The starting design is a 76-residue minibinder that lays its strands against loops and helices of its target, peptide methionine sulfoxide reductase MsrA. Nothing here was measured: structures and binding outcomes alike are a model's predictions.

Target: MTLTQTQIREYDRRAMDTAETATATFGIGCFWGPDAQFGAIDGVVRTRVGYAGGTTLDPTYHDLGDHTEVVQVEFDPDTVTYRDLLSRIFNSHNPQHQTRTTQYQNIVFAGTEDQRAVLDEFLSTRGLTADGIGTRIEQLSRFYPAEEYHQKYKLRSVSSFMDAFAAAGYGDDELRESPIAAKLNGYAAGHDVAVAEDLSAPDRGTA

Starting design: MIIEIDKKVTKEEAIKLVLEGFTAYPIHKLPNSEFFQVYDEEGNEYFVLVEEDEEGVYVDVEDGNGKQLEVLKFRR

Structure prediction before any mutation:
């Protein structure tokens, strides 16, 4: 299977044609797994991992202060809904339990009044309330991107893919923001993604 | 779900007990907690957080996809 720089550029160009996207930001433990899990979802355009929910300015992995590890998911609401993402988030953790280690806590940020209303209704249909669960429900104030080696962590372990991104001229910022990198990060973690099916297809003999 | 274990252990003893038979790499060590990347014999990835407070030692386990599995609580 060979990933080419043309495939990277064309996928990302087409993904940039998505007219309107929304953002969901949340933490459910270490952000490496959710980065891949959510990146693989059809309709997710982009992911970023980082730090949020605290007061320390300019946090780093080794000097996080009171921040939590979070994933920021940019999605096309015509393809996947915020409610769909909430289902994934709340199926991935026990909302009645909260760790004492702030870095790995469960947290959901409601970025808009509409998202808060959907979240409150979602919880209600499951017999839960924002005040009654261990999961922190907060308004997002600031998202700090994590260091580059955390971005697309699973993908970075696949040297042939990373070589293709480098050949395409992608540095760390481009890789973080790349829609195809989000999918390939999910693929590298074992998730099914449509773009991998295209990579596996043989030429039809027109060499 | 919290599964209570009627056994008094230190944080270090809980780490040894829970990670016995696994390949574990510490990722981050904090004063009252330690976080591990863990592999079973089949190569399945897990993340394990071991925490302590005055009431006990807690072990939170999540799989490699970020799904939280269970919490063990040992008495202190």
């Amino acid at each position: 299977m060979t990933l080419t720089q043309t495939q990277i550029r064309e996928y990302d160009r087409r993904a940039m044609d998505t007219a309107e996207t929304a953002t969901a930001t949340f933490g459910i433990g270490c952000f490496w797994g959710p980065d891949a899990q959510f990146g693989a979802i059809d309709g997710v355009v982009r992911t970023r991992v980082g730090y949020a929910g605290g007061t320390t300015l300019d946090p780093t992995y080794h000097d996080l202060g009171d921040h939590t590890e979070v994933v920021q998911v940019e999605f096309d609401p015509d393809t996947v809904t915020y409610r769909d993402l909430l289902s994934r988030i709340f199926n991935s953790h026990n909302p009645q339990h909260q760790t004492r280690t702030t870095q790995y806590q469960n947290i959901v940020f409601a970025g808009t009044e509409d998202q808060r209303a959907v979240l409150d209704e979602f919880l209600s249909t499951r017999g839960l309330t924002a005040d009654g669960i261990g999961t922190r429900i907060e308004q997002l104030s600031r998202f700090y991107p994590a260091e580059e080696y955390h971005q697309k962590y699973k993908l970075r372990s696949v040297s042939s893919f990373m070589d293709a991104f480098a050949a395409a001229g992608y540095g760390d910022d481009e890789l973080r923001e790349s829609p195809i990198a989000a999918k390939l990060n999910g693929y590298a973690a074992g998730h099914d993604v449509a773009v991998a099916e295209d990579l596996s297809a043989p030429d039809r003999g027109t060499a | 779900m919290i599964i209570e274990i009627d056994k008094k252990v230190t944080k270090e003893e809980a780490i040894k007990l829970v990670l016995e038979g696994f390949t574990a790499y510490p990722i981050h060590k904090l004063p009252n907690s330690e976080f591990f990347q863990v592999y079973d014999e089949e190569g399945n990835e897990y993340f394990v957080l071991v925490e302590e407070d005055e009431e006990g030692v807690y072990v939170d386990v999540e799989d490699g996809n970020g799904k939280q599995l269970e919490v063990l609580k040992f008495r202190r």

The binder's Ser33, Glu51 and Asp53 hold the target loop from Thr99 to Thr101, while its Ile27 and Phe47 rest against target Trp32. Below, residues are the binder's unless marked as the target's.

## Variant 1

What happens with tyrosine in place of Phe35 and glutamate in place of Gln68?

Result: Predicted binding is greatly reduced. Tyr35 adds a hydrogen bond to the backbone of target Cys30, but Glu68 loses glutamine's packing against target His93 and hydrogen bond to target Asn106.

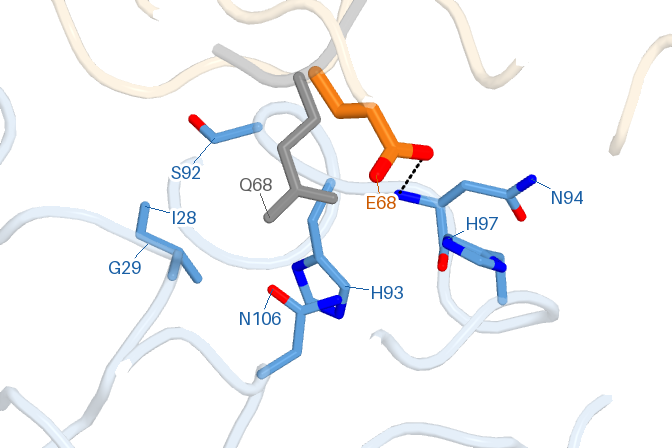
Glutamate (orange) in place of Gln68 (gray), near target Ser92, His93 and Asn106 (blue). Here and below, any dashes link polar atoms that lie close in one sampled model; the discussion ignores those that don't recur across predictions.

## Variant 2

What about leucine in place of Ile27 and tyrosine in place of His28?

Result: The variant ranks far below the start. Leu27 still meets target Trp32, while Tyr28 only leans on target Gln103, where histidine made a hydrogen bond. That bond may matter, though neither replacement is tested alone.

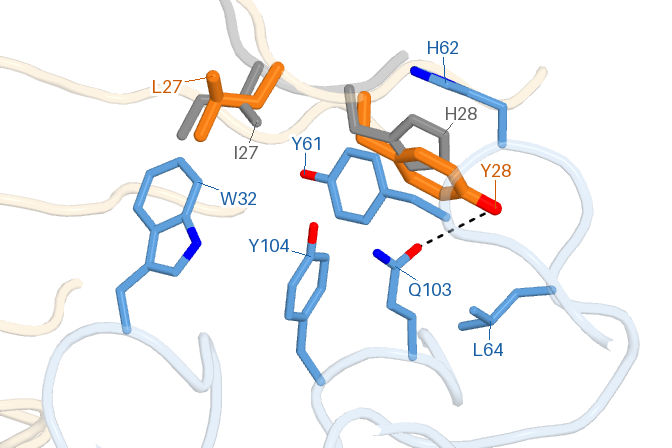
Leu27 and Tyr28 replacing isoleucine and histidine, near target Trp32 and Gln103.

## Variant 3

What does glutamate in place of Gln68 do alone?

Result: It is expected to hurt. The backbone hydrogen bond with target Ser92 survives, but contacts with target His93 and Asn106 vanish. Glutamate's side chain cannot donate a hydrogen bond as glutamine's can, a plausible cause.

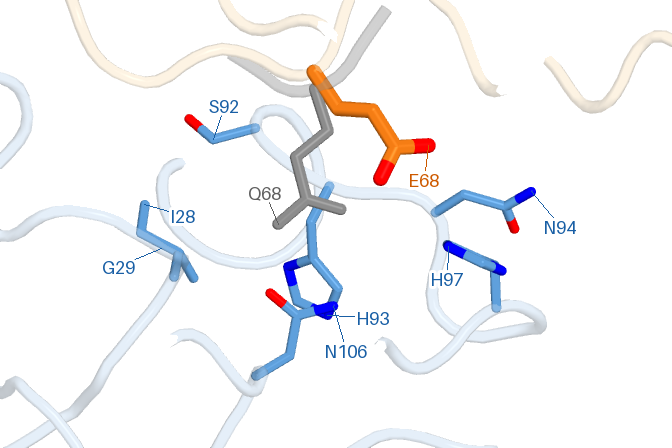
Glu68 replacing glutamine, near target His93 and Asn106.

## Variant 4

How do valine in place of Glu45 and tryptophan in place of Glu51 fare?

Result: Binding is far less likely, by the model, which cannot place the binder reliably. Glu45 had a salt bridge with target Lys154, and Glu51 hydrogen-bonded to target Arg100 and Thr101. Hydrophobic side chains probably cannot fill those roles.

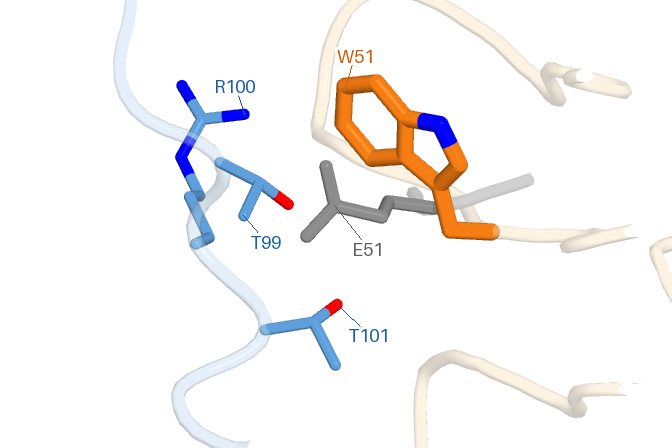
Trp51 replacing glutamate, near target Thr99, Arg100 and Thr101.

## Variant 5

What follows from leucine in place of Phe22?

Result: Predicted binding is essentially unchanged. Neither residue makes lasting contact with the target from this loop, and Phe22 stays.

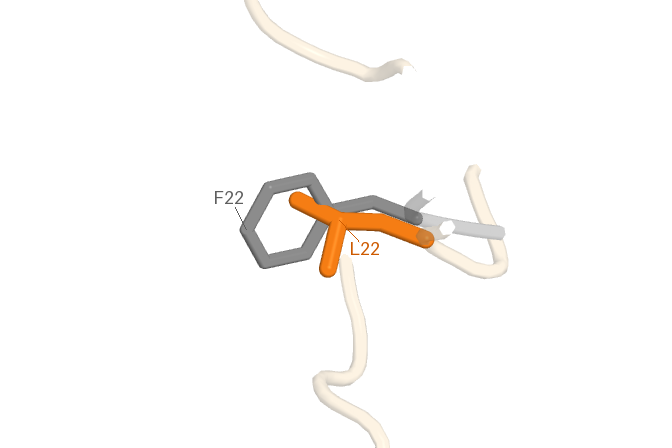
Leu22 replacing phenylalanine, with no target residue nearby.

## Variant 6

And asparagine in place of Gln37?

Result: It ranks about level and is not kept. Gln37 only grazes target Trp32 and Tyr153, so the shorter amide probably has little to lose.

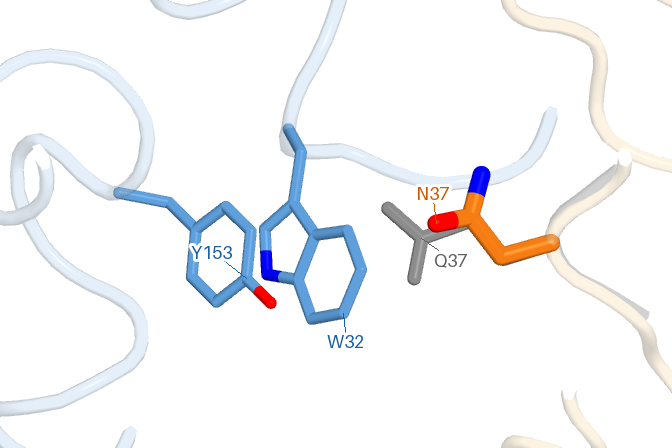
Asn37 replacing glutamine, near target Trp32 and Tyr153.

## Variant 7

What does tyrosine in place of Leu30 do?

Result: Predicted binding is improved, making this the best design so far. Leucine scarcely reached target Thr101 and Gln103. Tyrosine packs against the former and hydrogen-bonds to the latter, so its length and hydroxyl seem to suit this polar loop.

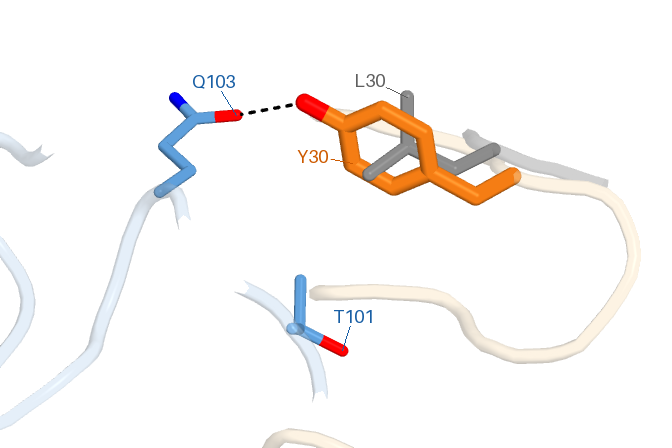
Tyr30 replacing leucine, near target Thr101 and Gln103.

## Variant 8

With Tyr30 carried forward, how does glutamate in place of Gln68 fare?

Result: The modelled interaction gets weaker. Contacts with target His93 and Asn106 disappear again, along with a hydrogen bond that glutamine had gained to the backbone of target Ile28.

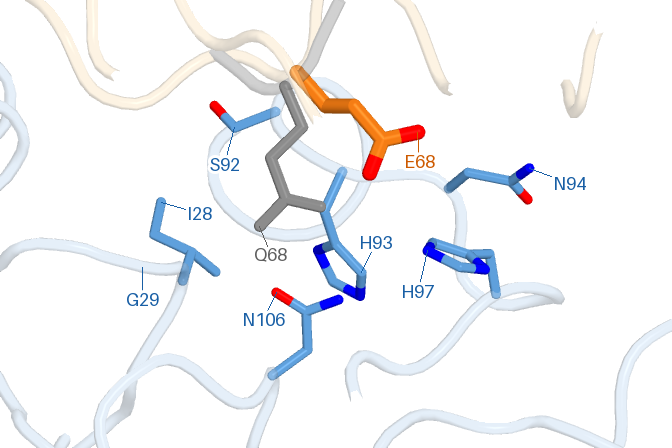
Glu68 replacing glutamine, near target Ile28, His93 and Asn106.

## Variant 9

What about glutamate in place of His28 and asparagine in place of Gln68?

Result: The pair ranks far lower. Glu28 hydrogen-bonds to target Tyr61 but lets go of target Gln103. Asn68 keeps only the backbone bond with target Ser92, suggesting that this amide is too short, though either replacement could be responsible.

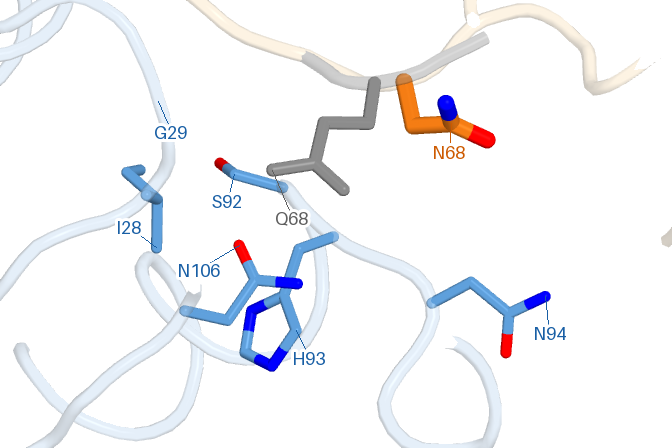
Asn68 replacing glutamine, near target Ser92, His93 and Asn106.

## Variant 10

What happens with glutamine in place of Ile27 and valine in place of Glu45?

Result: Together they are expected to hurt. Position 27 only brushes the target either way, so the likelier cause is the loss of Glu45's salt bridge with target Lys154.

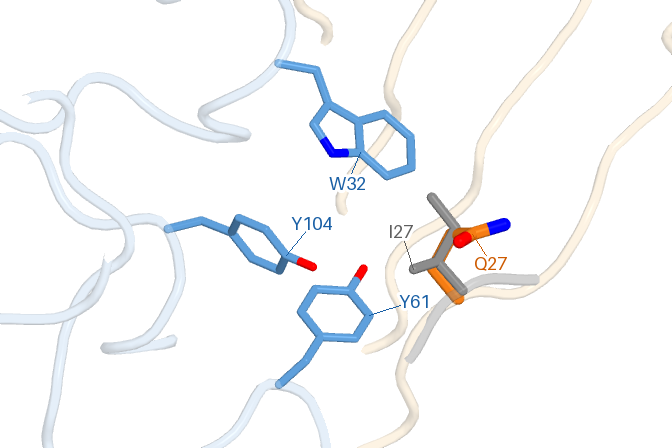
Gln27 replacing isoleucine, near target Trp32, Tyr61 and Tyr104.

## Variant 11

How do methionine in place of Phe35 and aspartate in place of Asn65 fare?

Result: The modelled interaction gets stronger, and both are carried forward. Met35 stays against target Tyr104 but leaves target Cys30, while Asp65, in a loop, preserves hydrogen bonds to target Gln37 and His191. Flexible methionine may let neighbours settle, since Ile27 now engages target Trp32 and Tyr61, but neither replacement can be credited alone.

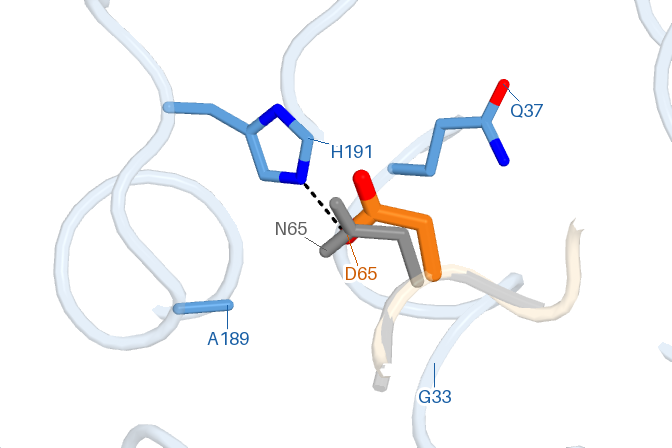
Asp65 replacing asparagine, near target Gln37 and His191.

## Variant 12

What follows from alanine in place of Glu51 and isoleucine in place of Glu62?

Result: Predicted binding is sharply reduced, and no dependable arrangement emerges. Glu62 made only glancing contact, so suspicion falls on Ala51, which cannot reproduce glutamate's hydrogen bonds to the target loop.

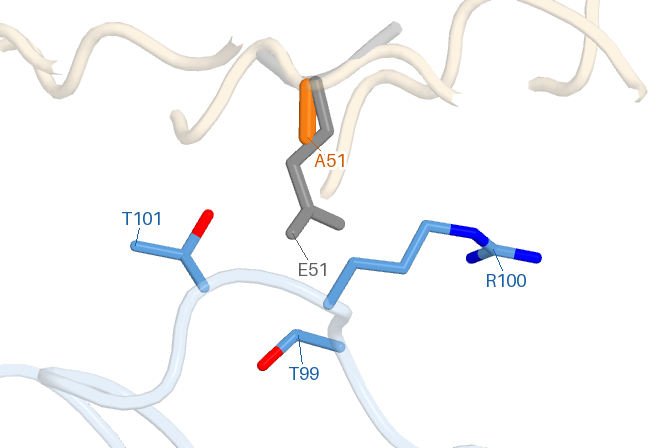
Ala51 replacing glutamate, overlaid on the earlier design's pose near target Thr99, Arg100 and Thr101.

## Variant 13

What does aspartate in place of Glu51 do?

Result: The variant ranks lower. Asp51 hydrogen-bonds to target Thr99, Arg100 and Thr101 but lacks glutamate's packing there. With the charge preserved, length appears to matter.

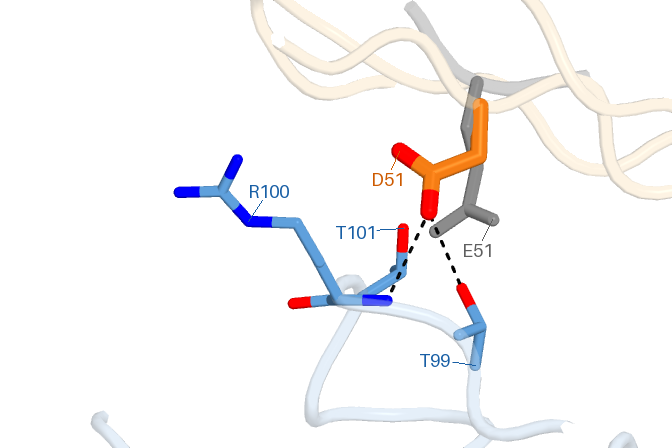
Asp51 replacing glutamate, near target Thr99, Arg100 and Thr101.

## Variant 14

What if aspartate in place of Glu51 comes with arginine in place of Lys67?

Result: Predicted binding roughly matches the best design so far, and neither is kept. Arg67 rests on target Ser92 as lysine did, despite the like charge of target Arg88 nearby. New packing against target His97 and His191 may offset aspartate's cost, but arginine's own contacts do not explain the recovery.

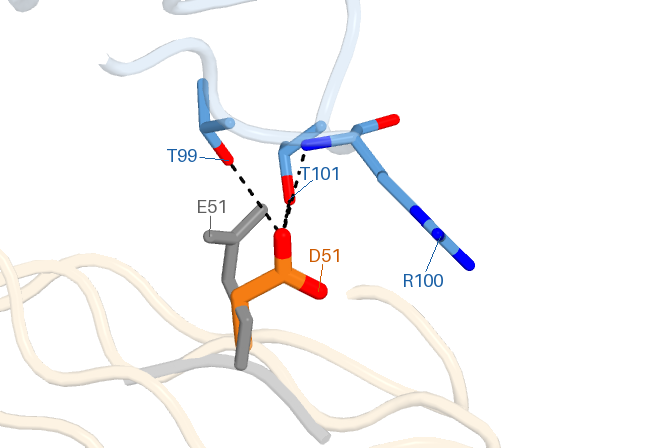
Asp51 replacing glutamate, beside target Thr99, Arg100 and Thr101.

## Variant 15

How does leucine in place of Ser33 fare?

Result: It is expected to hurt badly, leaving the binder's placement uncertain. Serine hydrogen-bonded to target Thr101. Leucine has no hydroxyl and may also crowd that loop.

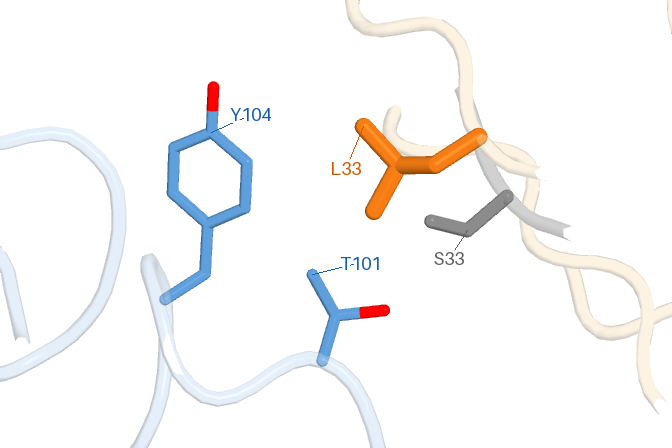
Leu33 replacing serine, near target Thr101 and Tyr104.

## Variant 16

What about valine in place of Met35 and glutamine in place of Glu51?

Result: This variant is far less likely to bind, by the model, and yields no trustworthy complex. Valine may fall short of target Tyr104, and neutral glutamine may hold the target loop less well. Their effects cannot be separated.

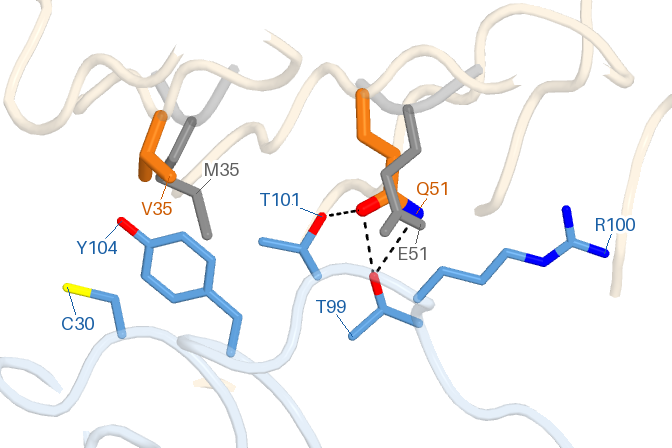
Val35 and Gln51 replacing methionine and glutamate, near target Arg100, Thr101 and Tyr104.

## Variant 17

What happens with arginine in place of Gly66?

Result: It ranks far lower, with no convincing fit. Glycine only skims target Ile28, Pro34 and Ser92, but there may be no room for a large side chain, or the binder's loop may need glycine's flexibility.

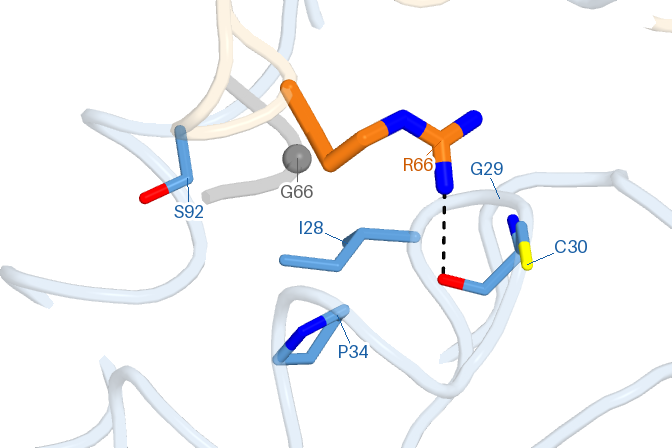
Arg66 replacing glycine, near target Ile28, Pro34 and Ser92.

## Variant 18

What do tryptophan in place of Tyr58 and arginine in place of Glu62 do?

Result: They are expected to help, and both are kept. Trp58 trades tyrosine's contacts with target Arg100 for packing against target His97. Where glutamate hardly reached, Arg62 lies against target Ile28 and hydrogen-bonds to its backbone and to target Asn106. A long donor plausibly suits this site, though either replacement could supply the gain.

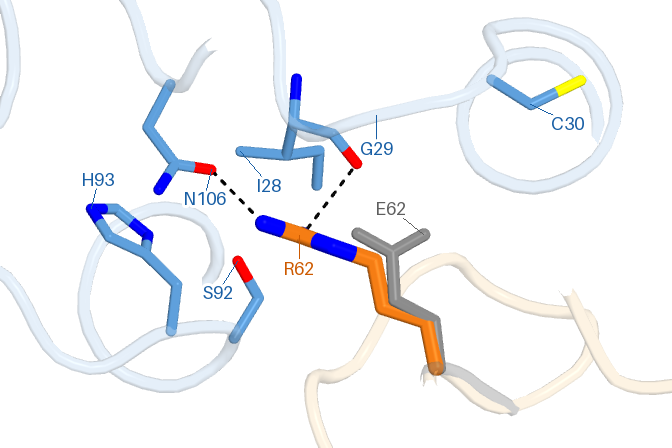
Arg62 replacing glutamate, near target Ile28 and Asn106.

## What the target wants

Variant 18 is the best design overall and ranks far higher than the start. It carries Tyr30, Met35, Trp58, Arg62 and Asp65.

Final design: MIIEIDKKVTKEEAIKLVLEGFTAYPIHKYPNSEMFQVYDEEGNEYFVLVEEDEEGVWVDVRDGDGKQLEVLKFRR

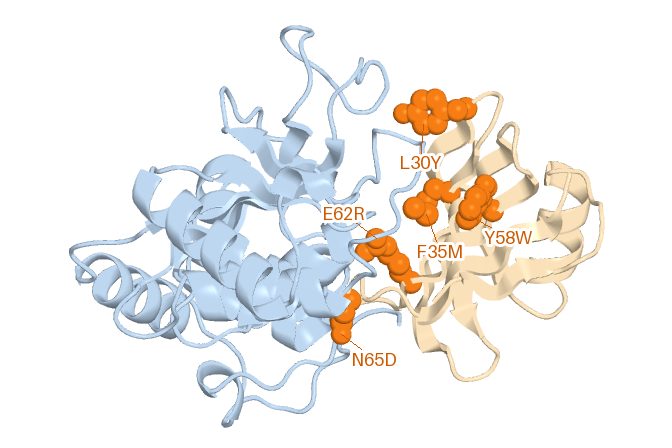
The final complex, with the target pale blue, the binder pale orange and the changed side chains as orange spheres.

The predictions favor a polar grip on the target loop from Thr99 to Gln103: glutamate at 51, a small hydroxyl at 33, tyrosine at 30 and probably histidine at 28. Near target His93 and Asn106 they favor glutamine at 68, with glycine at 66 in the same binder loop.

Less certainly, because the evidence comes from paired replacements, they favor an acid at 45 facing target Lys154, methionine at 35 together with aspartate at 65, and tryptophan at 58 together with arginine at 62. They argue against bulk at 33 or 66, an acid at 68, and shortening Glu51 or, probably, removing its charge.